The target is a bacterial protein annotated as calmodulin.

Target sequence: MARFAFIDHMRKEFIFEITDQAKIDKARNILSGNEPHEVHVMGRIVKRPVSYNPGWSFHLDPATISFFAVAIEVCDASVSYVEDHLDEACGAFLPGCHWCPWSSKLTREVAEG

Starting antibody Fv, numbered sequentially along each chain: VH: QVQLQQSGPELVRPGVSVKISCKGSGYTFINHNIHWVKQSHAKSLEWIGVFSPYIDLPNYNQKFKGRATMTVDKSSSTAYMELARLTSEDSAIYYCARTNGPIDFRKGLNYWGQGTSVTVSS VL: DIVLTQSPASLAVSLGQRATISCRASESVYDRGLNYLNWFQQKPGQPPKLLISAASYRASGVPARFIGSGSGTDFSLNIHPVEEDDTAMYFCQQAKLYPYTFGGGTKLEIK

Computed backbone of the complex, before any changes:
């Protein structure tokens, strides 16, 4: 497993874990510039905090991480918007717990990841 | 040429369902969201919802949730909207619409189907 | 829901003059550098036709005499010079938040 950070358009940092080795490799290719198209982060949220993602009341399920290139819209929200509407999430807001923040930009691999 | 071709007019009785189709051609169907819009009068436009074929995910206007069901058939590049438990208030023209491109952040609805007239008679 | 209030409800304008249609949103439609306010034209028996997206961006094939402007909550569509073909209904629509919402429409007639 490995951990990575992204920022959104509000410059809020969000740390997530990836368990799938192919997705870990893809995250590293995104950071190095070898993957320039599918660069945005998506996955399913879990409505509980986790120690490696401080400051937020939710995290991404490490088994569901994927990367995308097209504006999906249906699951798009900023990190702060999800935090502020977390009680509504996984219903009409973020149906199926899917979250696809279009403005997400990978910034770094987290040490001891 | 991008085209959205809708199914023909429907005349139905109250309490039944109607299922409207919207066939997309001239583009890569799964890369573009399909929106559904109701027009009851010349001045009354209502957004029903949007469907993303990319991840098979709908978002409904709460006004229509529980009565409207949006689906797609990717193999035929066709979107569907089914509306249940119809009343006379559901008599309207129903449109499907699509944005210009998968990366166009301006969110304009550039392409529209011709509309499907639904008449609910008592 | 974001409520859009269009004015006027109807407008009669002489050929060659300027038509101005306003749209006011109950809350800002600004997000991430764009104002998500679209304008549509609709003629009888036809679907809506996109004129302007993101407040000021003309759709392909739309004449330069259609100009969208505004930001935040206050927007306008200007048509100058008005031509015979501009007789139609005009709608604003916001695409910032679900559910997307439409204004009540403005009927433009050429006198």
């Amino acid at each position: 497993m490995a951990r990575f950070a992204f920022i959104d358009h509000m410059r809020k940092e969000f740390i997530f874990e990836i368990t799938d080795q192919a997705k870990i490799d893809k995250a590293r290719n995104i950071l190095s510039g070898n993957e320039p198209h599918e660069v945005h982060v998506m996955g399913r949220i879990v409505k509980r905090p986790v120690s490696y993602n401080p400051g937020w009341s939710f995290h991404l399920d490490p088994a569901t991480i994927s990367f995308f290139a097209v504006a999906i819209e249906v699951c798009d929200a900023s990190v702060s918007y999800v935090e502020d509407h977390l009680d509504e999430a996984c219903g009409a807001f973020l149906p199926g717990c899917h979250w696809c923040p279009w403005s997400s930009k990978l910034t770094r691999e987290v040490a001891e990841g | 040429q991008v085209q959205l071709q809708q199914s023909g007019p429907e005349l139905v009785r109250p309490g039944v369902s109607v299922k409207i189709s919207c066939k997309g051609s001239g583009y890569t169907f799964i890369n573009h969201n399909i929106h559904w819009v109701k027009q009851s009068h010349a001045k009354s436009l209502e957004w029903i919802g949007v469907f993303s074929p990319y991840i098979d995910l709908p978002n409904y206007n709460q006004k229509f949730k529980g009565r409207a069901t949006m689906t797609v058939d990717k193999s035929s590049s066709t979107a569907y909207m089914e509306l249940a438990r119809l009343t006379s208030e559901d008599s309207a023209i129903y449109y499907c619409a699509r944005t210009n491109g998968p990366i166009d952040f301006r969110k304009g609805l550039n392409y529209w189907g011709q509309g499907t007239s639904v008449t609910v008679s008592s | 829901d974001i409520v859009l209030t269009q004015s006027p409800a109807s407008l009669a304008v002489s050929l060659g003059q300027r038509a101005t249609i306003s749209c006011r949103a109950s809350e800002s439609v600004y997000d991430r550098g764009l104002n998500y306010l679209n304008w549509f034209q609709q003629k009888p028996g036809q679907p809506p036709k996109l004129l302007i997206s993101a407040a000021s961006y003309r759709a392909s094939g739309v004449p330069a005499r259609f100009i969208g402007s505004g930001s935040g909550t206050d927007f306008s569509l200007n048509i100058h010079p008005v031509e015979e073909d501009d007789t139609a209904m005009y709608f604003c629509q916001q695409a910032k938040l679900y559910p997307y919402t439409f204004g009540g429409g403005t009927k433009l007639e050429i006198k």

All structures and outcomes here are computed rather than measured, so every statement about binding is a prediction from a modeled interface.

## Design 1: VH N33→D + VH Y54→A

If VH N33→D + VH Y54→A is tested, it should come out behind the parent sequence, here the starting Fv. VH N33, in CDR-H1, hydrogen-bonds to target E73 and the backbone of target I72. VH Y54, in CDR-H2, rests against the hydrophobic target residues F68, V70 and I72. The variant cannot be placed reliably on the target. Aspartate brings negative charge toward E73 and alanine removes an aromatic surface, so either could be responsible.

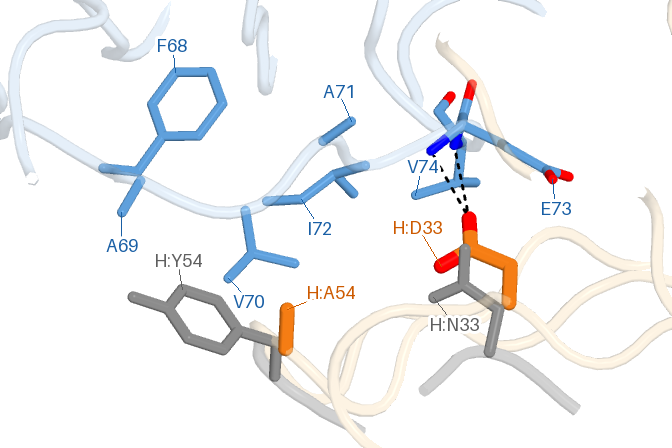
VH N33→D + VH Y54→A near target F68, V70, I72 and E73, with old side chains gray, new ones orange and target residues blue. Only one of the repeated predictions is pictured each time, with dashes for its possible hydrogen bonds; the discussion ignores those that don't recur across predictions.

## Design 2: VH S52→L

It would seem from the model that VH S52→L leaves affinity much lower. The small CDR-H2 serine only grazes target I72 and V74, and the leucine variant has no dependable pose. Hydrophobic neighbors might appear to invite leucine, but there may be too little room for it.

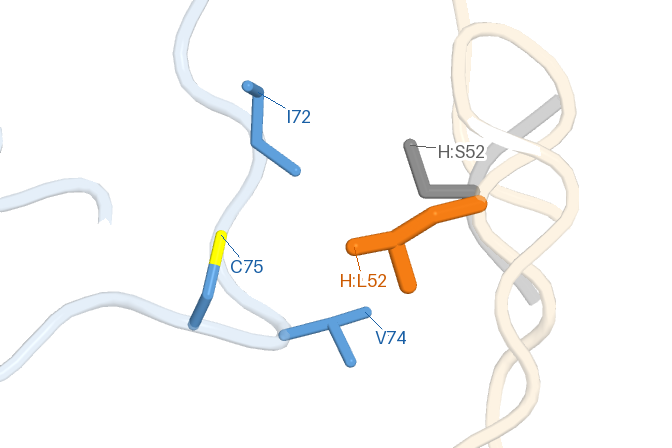
VH S52→L, laid onto the parent's pose, beside target I72, V74 and C75.

## Design 3: VL Y98→R

Computationally, the binder carrying VL Y98→R binds unfavorably compared with the parent sequence. This CDR-L3 tyrosine lies at the edge of target E73 and V74. Arginine could in principle pair with the glutamate, but the model settles on no clear arrangement, and the contacts leave the setback unexplained.

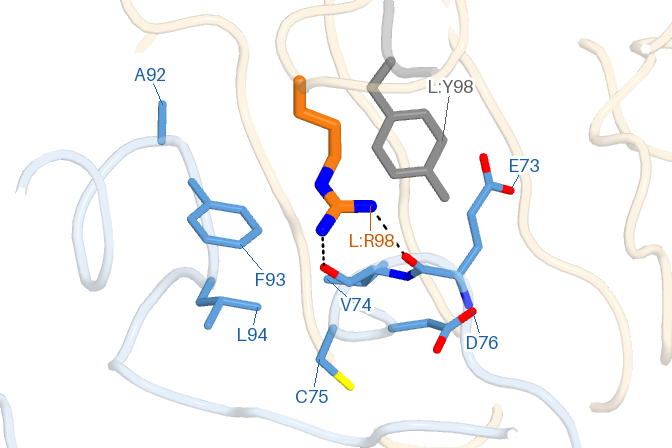
VL Y98→R near target E73, V74 and D76.

## Design 4: VH I55→M

VH I55→M is expected to lower affinity sharply. In the parent, this CDR-H2 isoleucine nestles against target M42 and I72, while the variant's placement is uncertain. Both side chains are hydrophobic, which suggests that shape matters: isoleucine is branched and compact, whereas methionine is longer and more flexible.

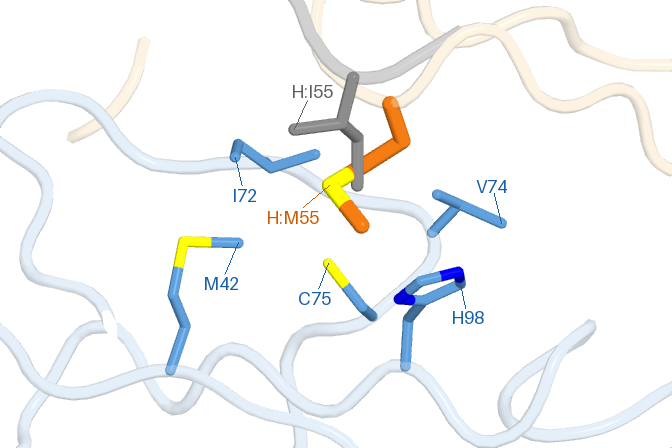
VH I55→M near target M42, I72 and V74.

## Design 5: VL Y100→R

VL Y100→R is a probable improvement in predicted binding. The CDR-L3 tyrosine only brushes target E73, whereas arginine forms a salt bridge with it. VH K107 and VL Y98 also come into contact with E73. Exchanging a marginal contact for a complementary charge pair plausibly explains the gain. This design becomes the parent sequence.

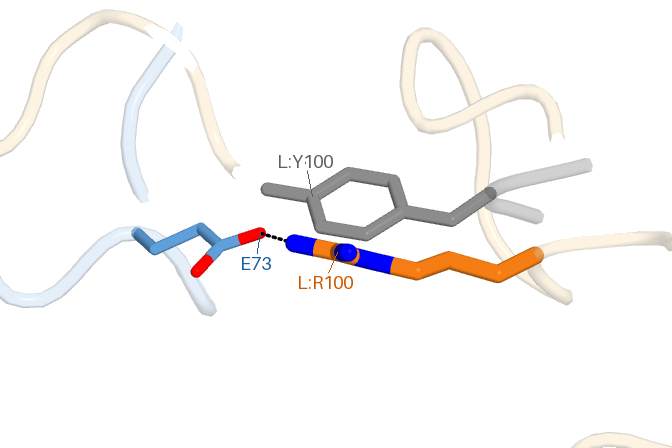
VL Y100→R beside target E73.

## Design 6: VH L57→W + VL L97→W

If VH L57→W + VL L97→W is tested, it should fall far behind the parent sequence, which now carries VL R100. VH L57, in CDR-H2, sits against target V74, P95 and H98, while VL L97, in CDR-L3, just reaches Y81 on a target helix. No trustworthy pose emerges with the tryptophans. Their large rings may crowd the interface, though the effect cannot be assigned to either one.

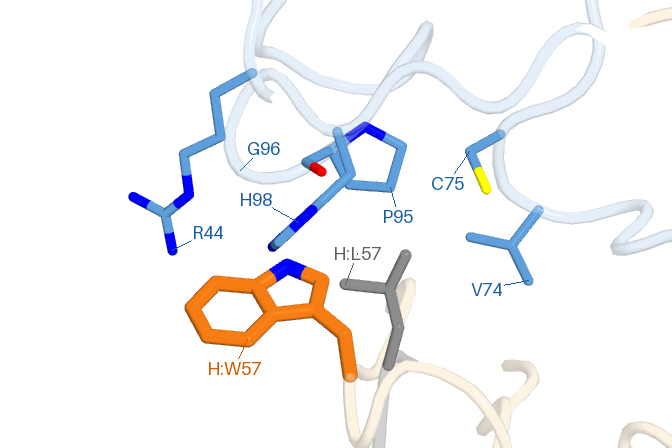
VH L57→W near target V74, P95 and H98.

## Design 7: VH Y54→I + VH N59→E

It would seem that VH Y54→I + VH N59→E leaves predicted affinity far lower. In the parent, VH Y54 covers target F68, V70 and I72, and VH N59, also in CDR-H2, hydrogen-bonds to the backbone of target A92. The variant's position is unresolved. Isoleucine lacks the ring's reach and glutamate lacks asparagine's hydrogen-bond donor, so both are possible causes.

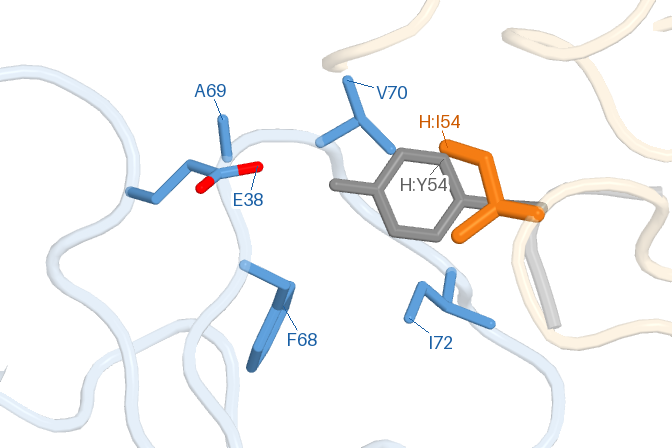
VH Y54→I, laid onto the parent's pose, near target F68, V70 and I72.

## Design 8: VH L57→M

Computationally, the binder carrying VH L57→M compares very unfavorably with the parent sequence. Methionine keeps leucine's contacts with target P95 and H98 but loses the one with V74. The hydrogen bond from VH N33 to the backbone of target I72 also disappears. A seemingly conservative substitution may therefore disturb how neighboring binder loops sit on the target.

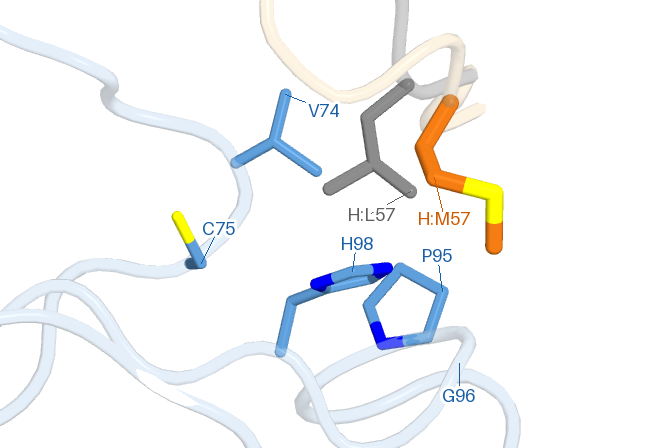
VH L57→M near target V74, P95 and H98.

## Design 9: VL L97→Y

VL L97→Y is expected to lower affinity. Tyrosine makes fuller contact with target Y81 than leucine does, as one might hope from a pair of aromatic rings. However, VH N33 again loses its hydrogen bond to the backbone of target I72. The local gain apparently fails to cover the cost elsewhere, a good reason to inspect the whole interface after any substitution.

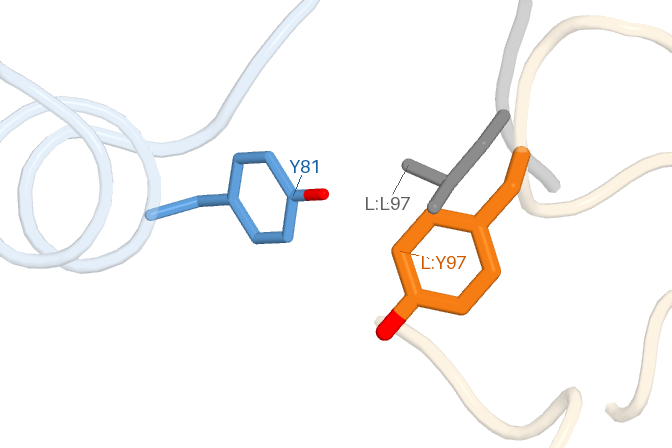
VL L97→Y beside target Y81.

## Design 10: VH Y54→K

VH Y54→K is a probable impairment of modeled binding, and a large one. The tyrosine's partners, target F68, V70 and I72, offer nothing to compensate a positive charge, and the lysine variant finds no convincing pose. This substitution isolates the position. Together with the alanine and isoleucine designs, it suggests that a broad aromatic side chain suits this patch.

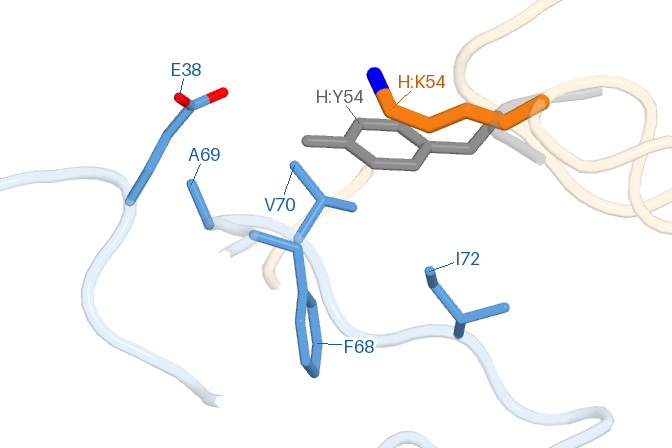
VH Y54→K near target F68, V70 and I72.

## Design 11: VH S52→T

If VH S52→T is tested, it should come out far behind the parent sequence. Threonine keeps the hydroxyl and adds only a methyl group where serine skims target I72 and V74, yet the complex can no longer be modeled with confidence. As with leucine, tight space is a reasonable inference, although no clash is established.

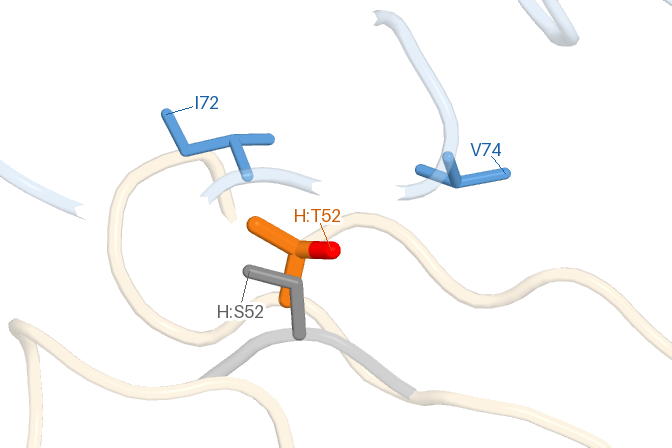
VH S52→T beside target I72 and V74.

## Design 12: VH S52→P

It would seem that VH S52→P leaves computed affinity lower. Proline presses more closely against target I72 and V74 than serine does. Meanwhile, VH V50 and VH L57 lose contact with V74, and VH N59 loses its hydrogen bond to the backbone of target A92. The compact ring seems to be accommodated at its neighbors' expense, perhaps by reshaping CDR-H2.

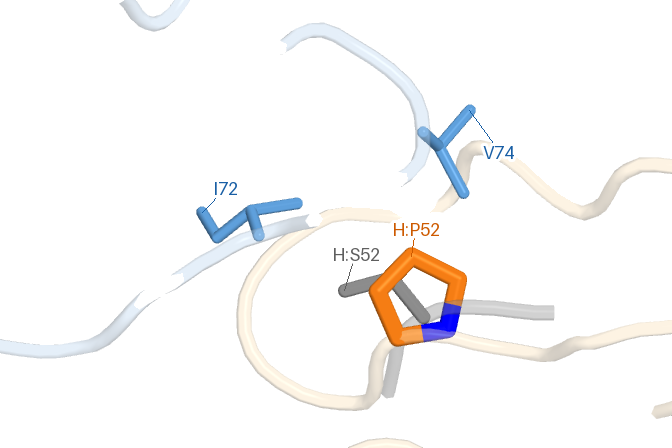
VH S52→P beside target I72 and V74.

## Design 13: VH N31→D

Computationally, the binder carrying VH N31→D binds much less favorably than the parent sequence. This CDR-H1 asparagine lies against target V70, and the variant yields no reliable pose. Aspartate is almost the same size, so charge is the likelier problem: a carboxylate is costly to shield from water beside a nonpolar residue.

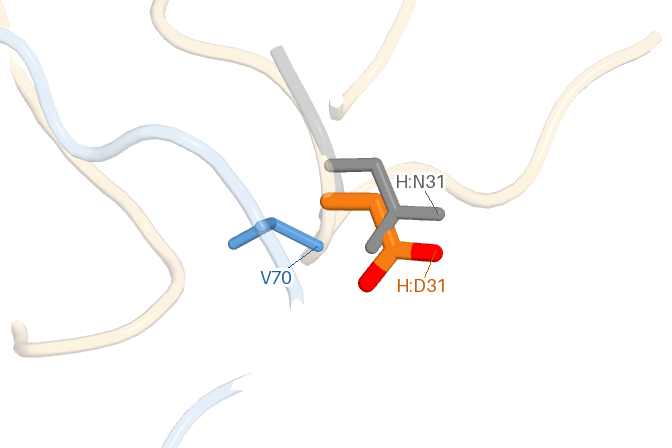
VH N31→D beside target V70.

## Design 14: VH N33→E + VL Y98→K

VH N33→E + VL Y98→K is expected to raise affinity greatly. In the parent, VH N33 hydrogen-bonds to the backbone of target I72. Glutamate instead lies along target I72 and E73 and hydrogen-bonds to the backbone of E73 and V74. VL Y98 contacts target E73 and V74, while the new lysine keeps the E73 contact and adds a hydrogen bond to its backbone. Nearby, VH S52 and VH I55 close in on target V74, which VH L57 leaves, and VH I55 also reaches target C75.

VH E33 sits close to the like charge of target E73, normally a liability. The backbone bonds may outweigh this, and VL K98 and VL R100 may offset the charge. Aspartate at VH 33 and arginine at VL 98 appeared in less favorable designs, so side-chain geometry or sequence context probably matters. Neither new substitution is tested alone, and the credit belongs to the pair. Both carry forward into the new parent sequence.

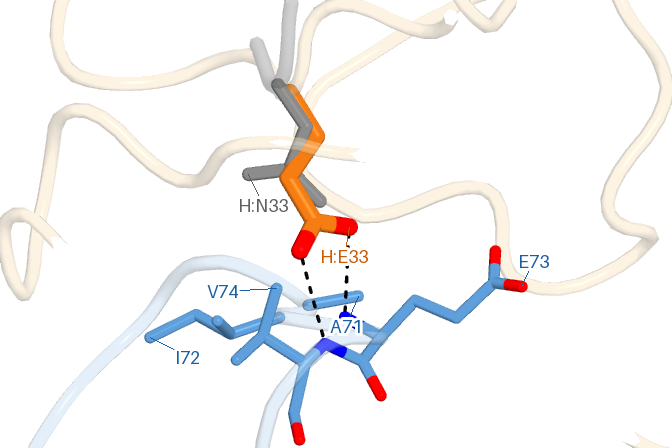
VH N33→E near target I72, E73 and V74.

## Design 15: VL A95→G

VL A95→G is a probable wash for predicted affinity. The CDR-L3 alanine has no persistent contact with the target, and glycine makes only a glancing one with target E73. Its methyl group seems to contribute little. The parent sequence keeps alanine.

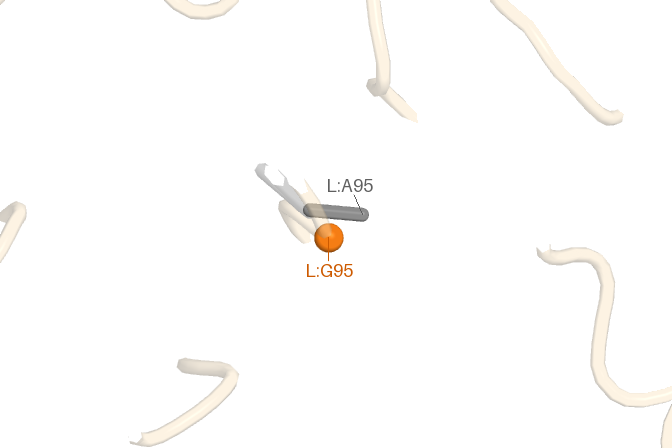
VL A95→G, with no target residue close enough to be drawn.

## Design 16: VH P102→S

If VH P102→S is tested, it should come out ahead of the parent sequence. The CDR-H3 proline touches target V70 and shares a backbone-to-backbone hydrogen bond with target A71. Serine lies against both residues without that bond. Elsewhere, VH Y54 gains contact with target M42, and VH F105 with target E73. Releasing proline's backbone constraint may let the binder settle more closely. The substitution is kept.

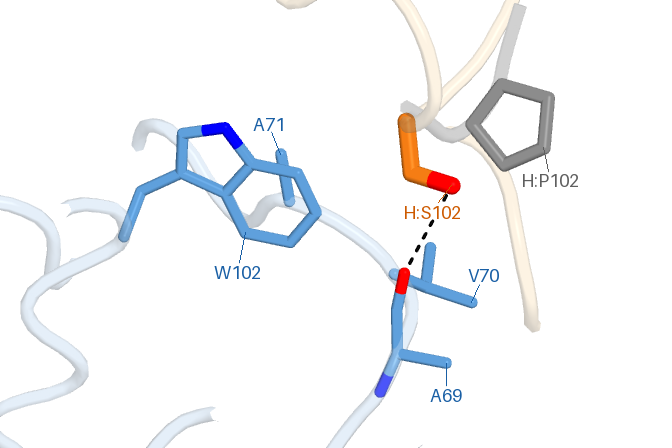
VH P102→S near target V70 and A71.

## What the target wants from a binder

The best design overall is design 16, which combines VH N33→E + VH P102→S + VL Y98→K + VL Y100→R. It is predicted to bind far better than the starting Fv, and its interface is modeled with confidence.

Final sequence: VH: QVQLQQSGPELVRPGVSVKISCKGSGYTFINHEIHWVKQSHAKSLEWIGVFSPYIDLPNYNQKFKGRATMTVDKSSSTAYMELARLTSEDSAIYYCARTNGSIDFRKGLNYWGQGTSVTVSS VL: DIVLTQSPASLAVSLGQRATISCRASESVYDRGLNYLNWFQQKPGQPPKLLISAASYRASGVPARFIGSGSGTDFSLNIHPVEEDDTAMYFCQQAKLKPRTFGGGTKLEIK

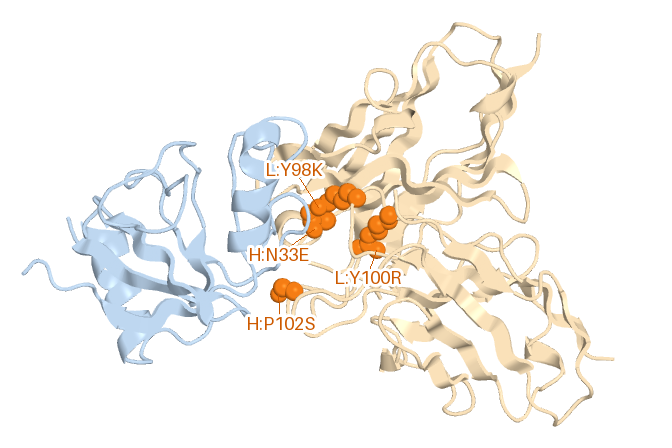
The final complex, with the target pale blue, the binder pale orange and side chains that differ from the start shown as orange spheres.

The predictions favor a binder that reads both the side chains and the backbone of the target loop from V70 to D76. Its acidic residues suit basic partners: VL R100 forms a salt bridge with target E73, and VL R32 with target D76. VH K107 also contacts E73. The target backbone at E73 and V74 suits well-placed hydrogen-bonding groups, supplied by VH E33 and VL K98, which are supported only as a pair.

On the hydrophobic surface, the predictions favor keeping the original CDR-H2 shapes. That means an aromatic VH Y54 against target M42 and I72, a branched VH I55 against target I72, V74, C75 and H98, and VH L57 against target P95 and H98. Beside target V74, they favor a small VH S52, with VH N59 retaining its bond to the backbone of target A92. Near target V70, neutral VH N31 and small VH S102 are preferred. The aromatic VH F105, never varied, spans target A71, E73, D76 and W102.

The predictions argue against added bulk at VH 52, methionine at VH 55 or VH 57, aspartate at VH 31 and lysine at VH 54. They also discourage arginine at VL 98, at least in the starting sequence, and substitutions such as VL L97→Y that gain a local contact while giving up a backbone hydrogen bond to the central target loop.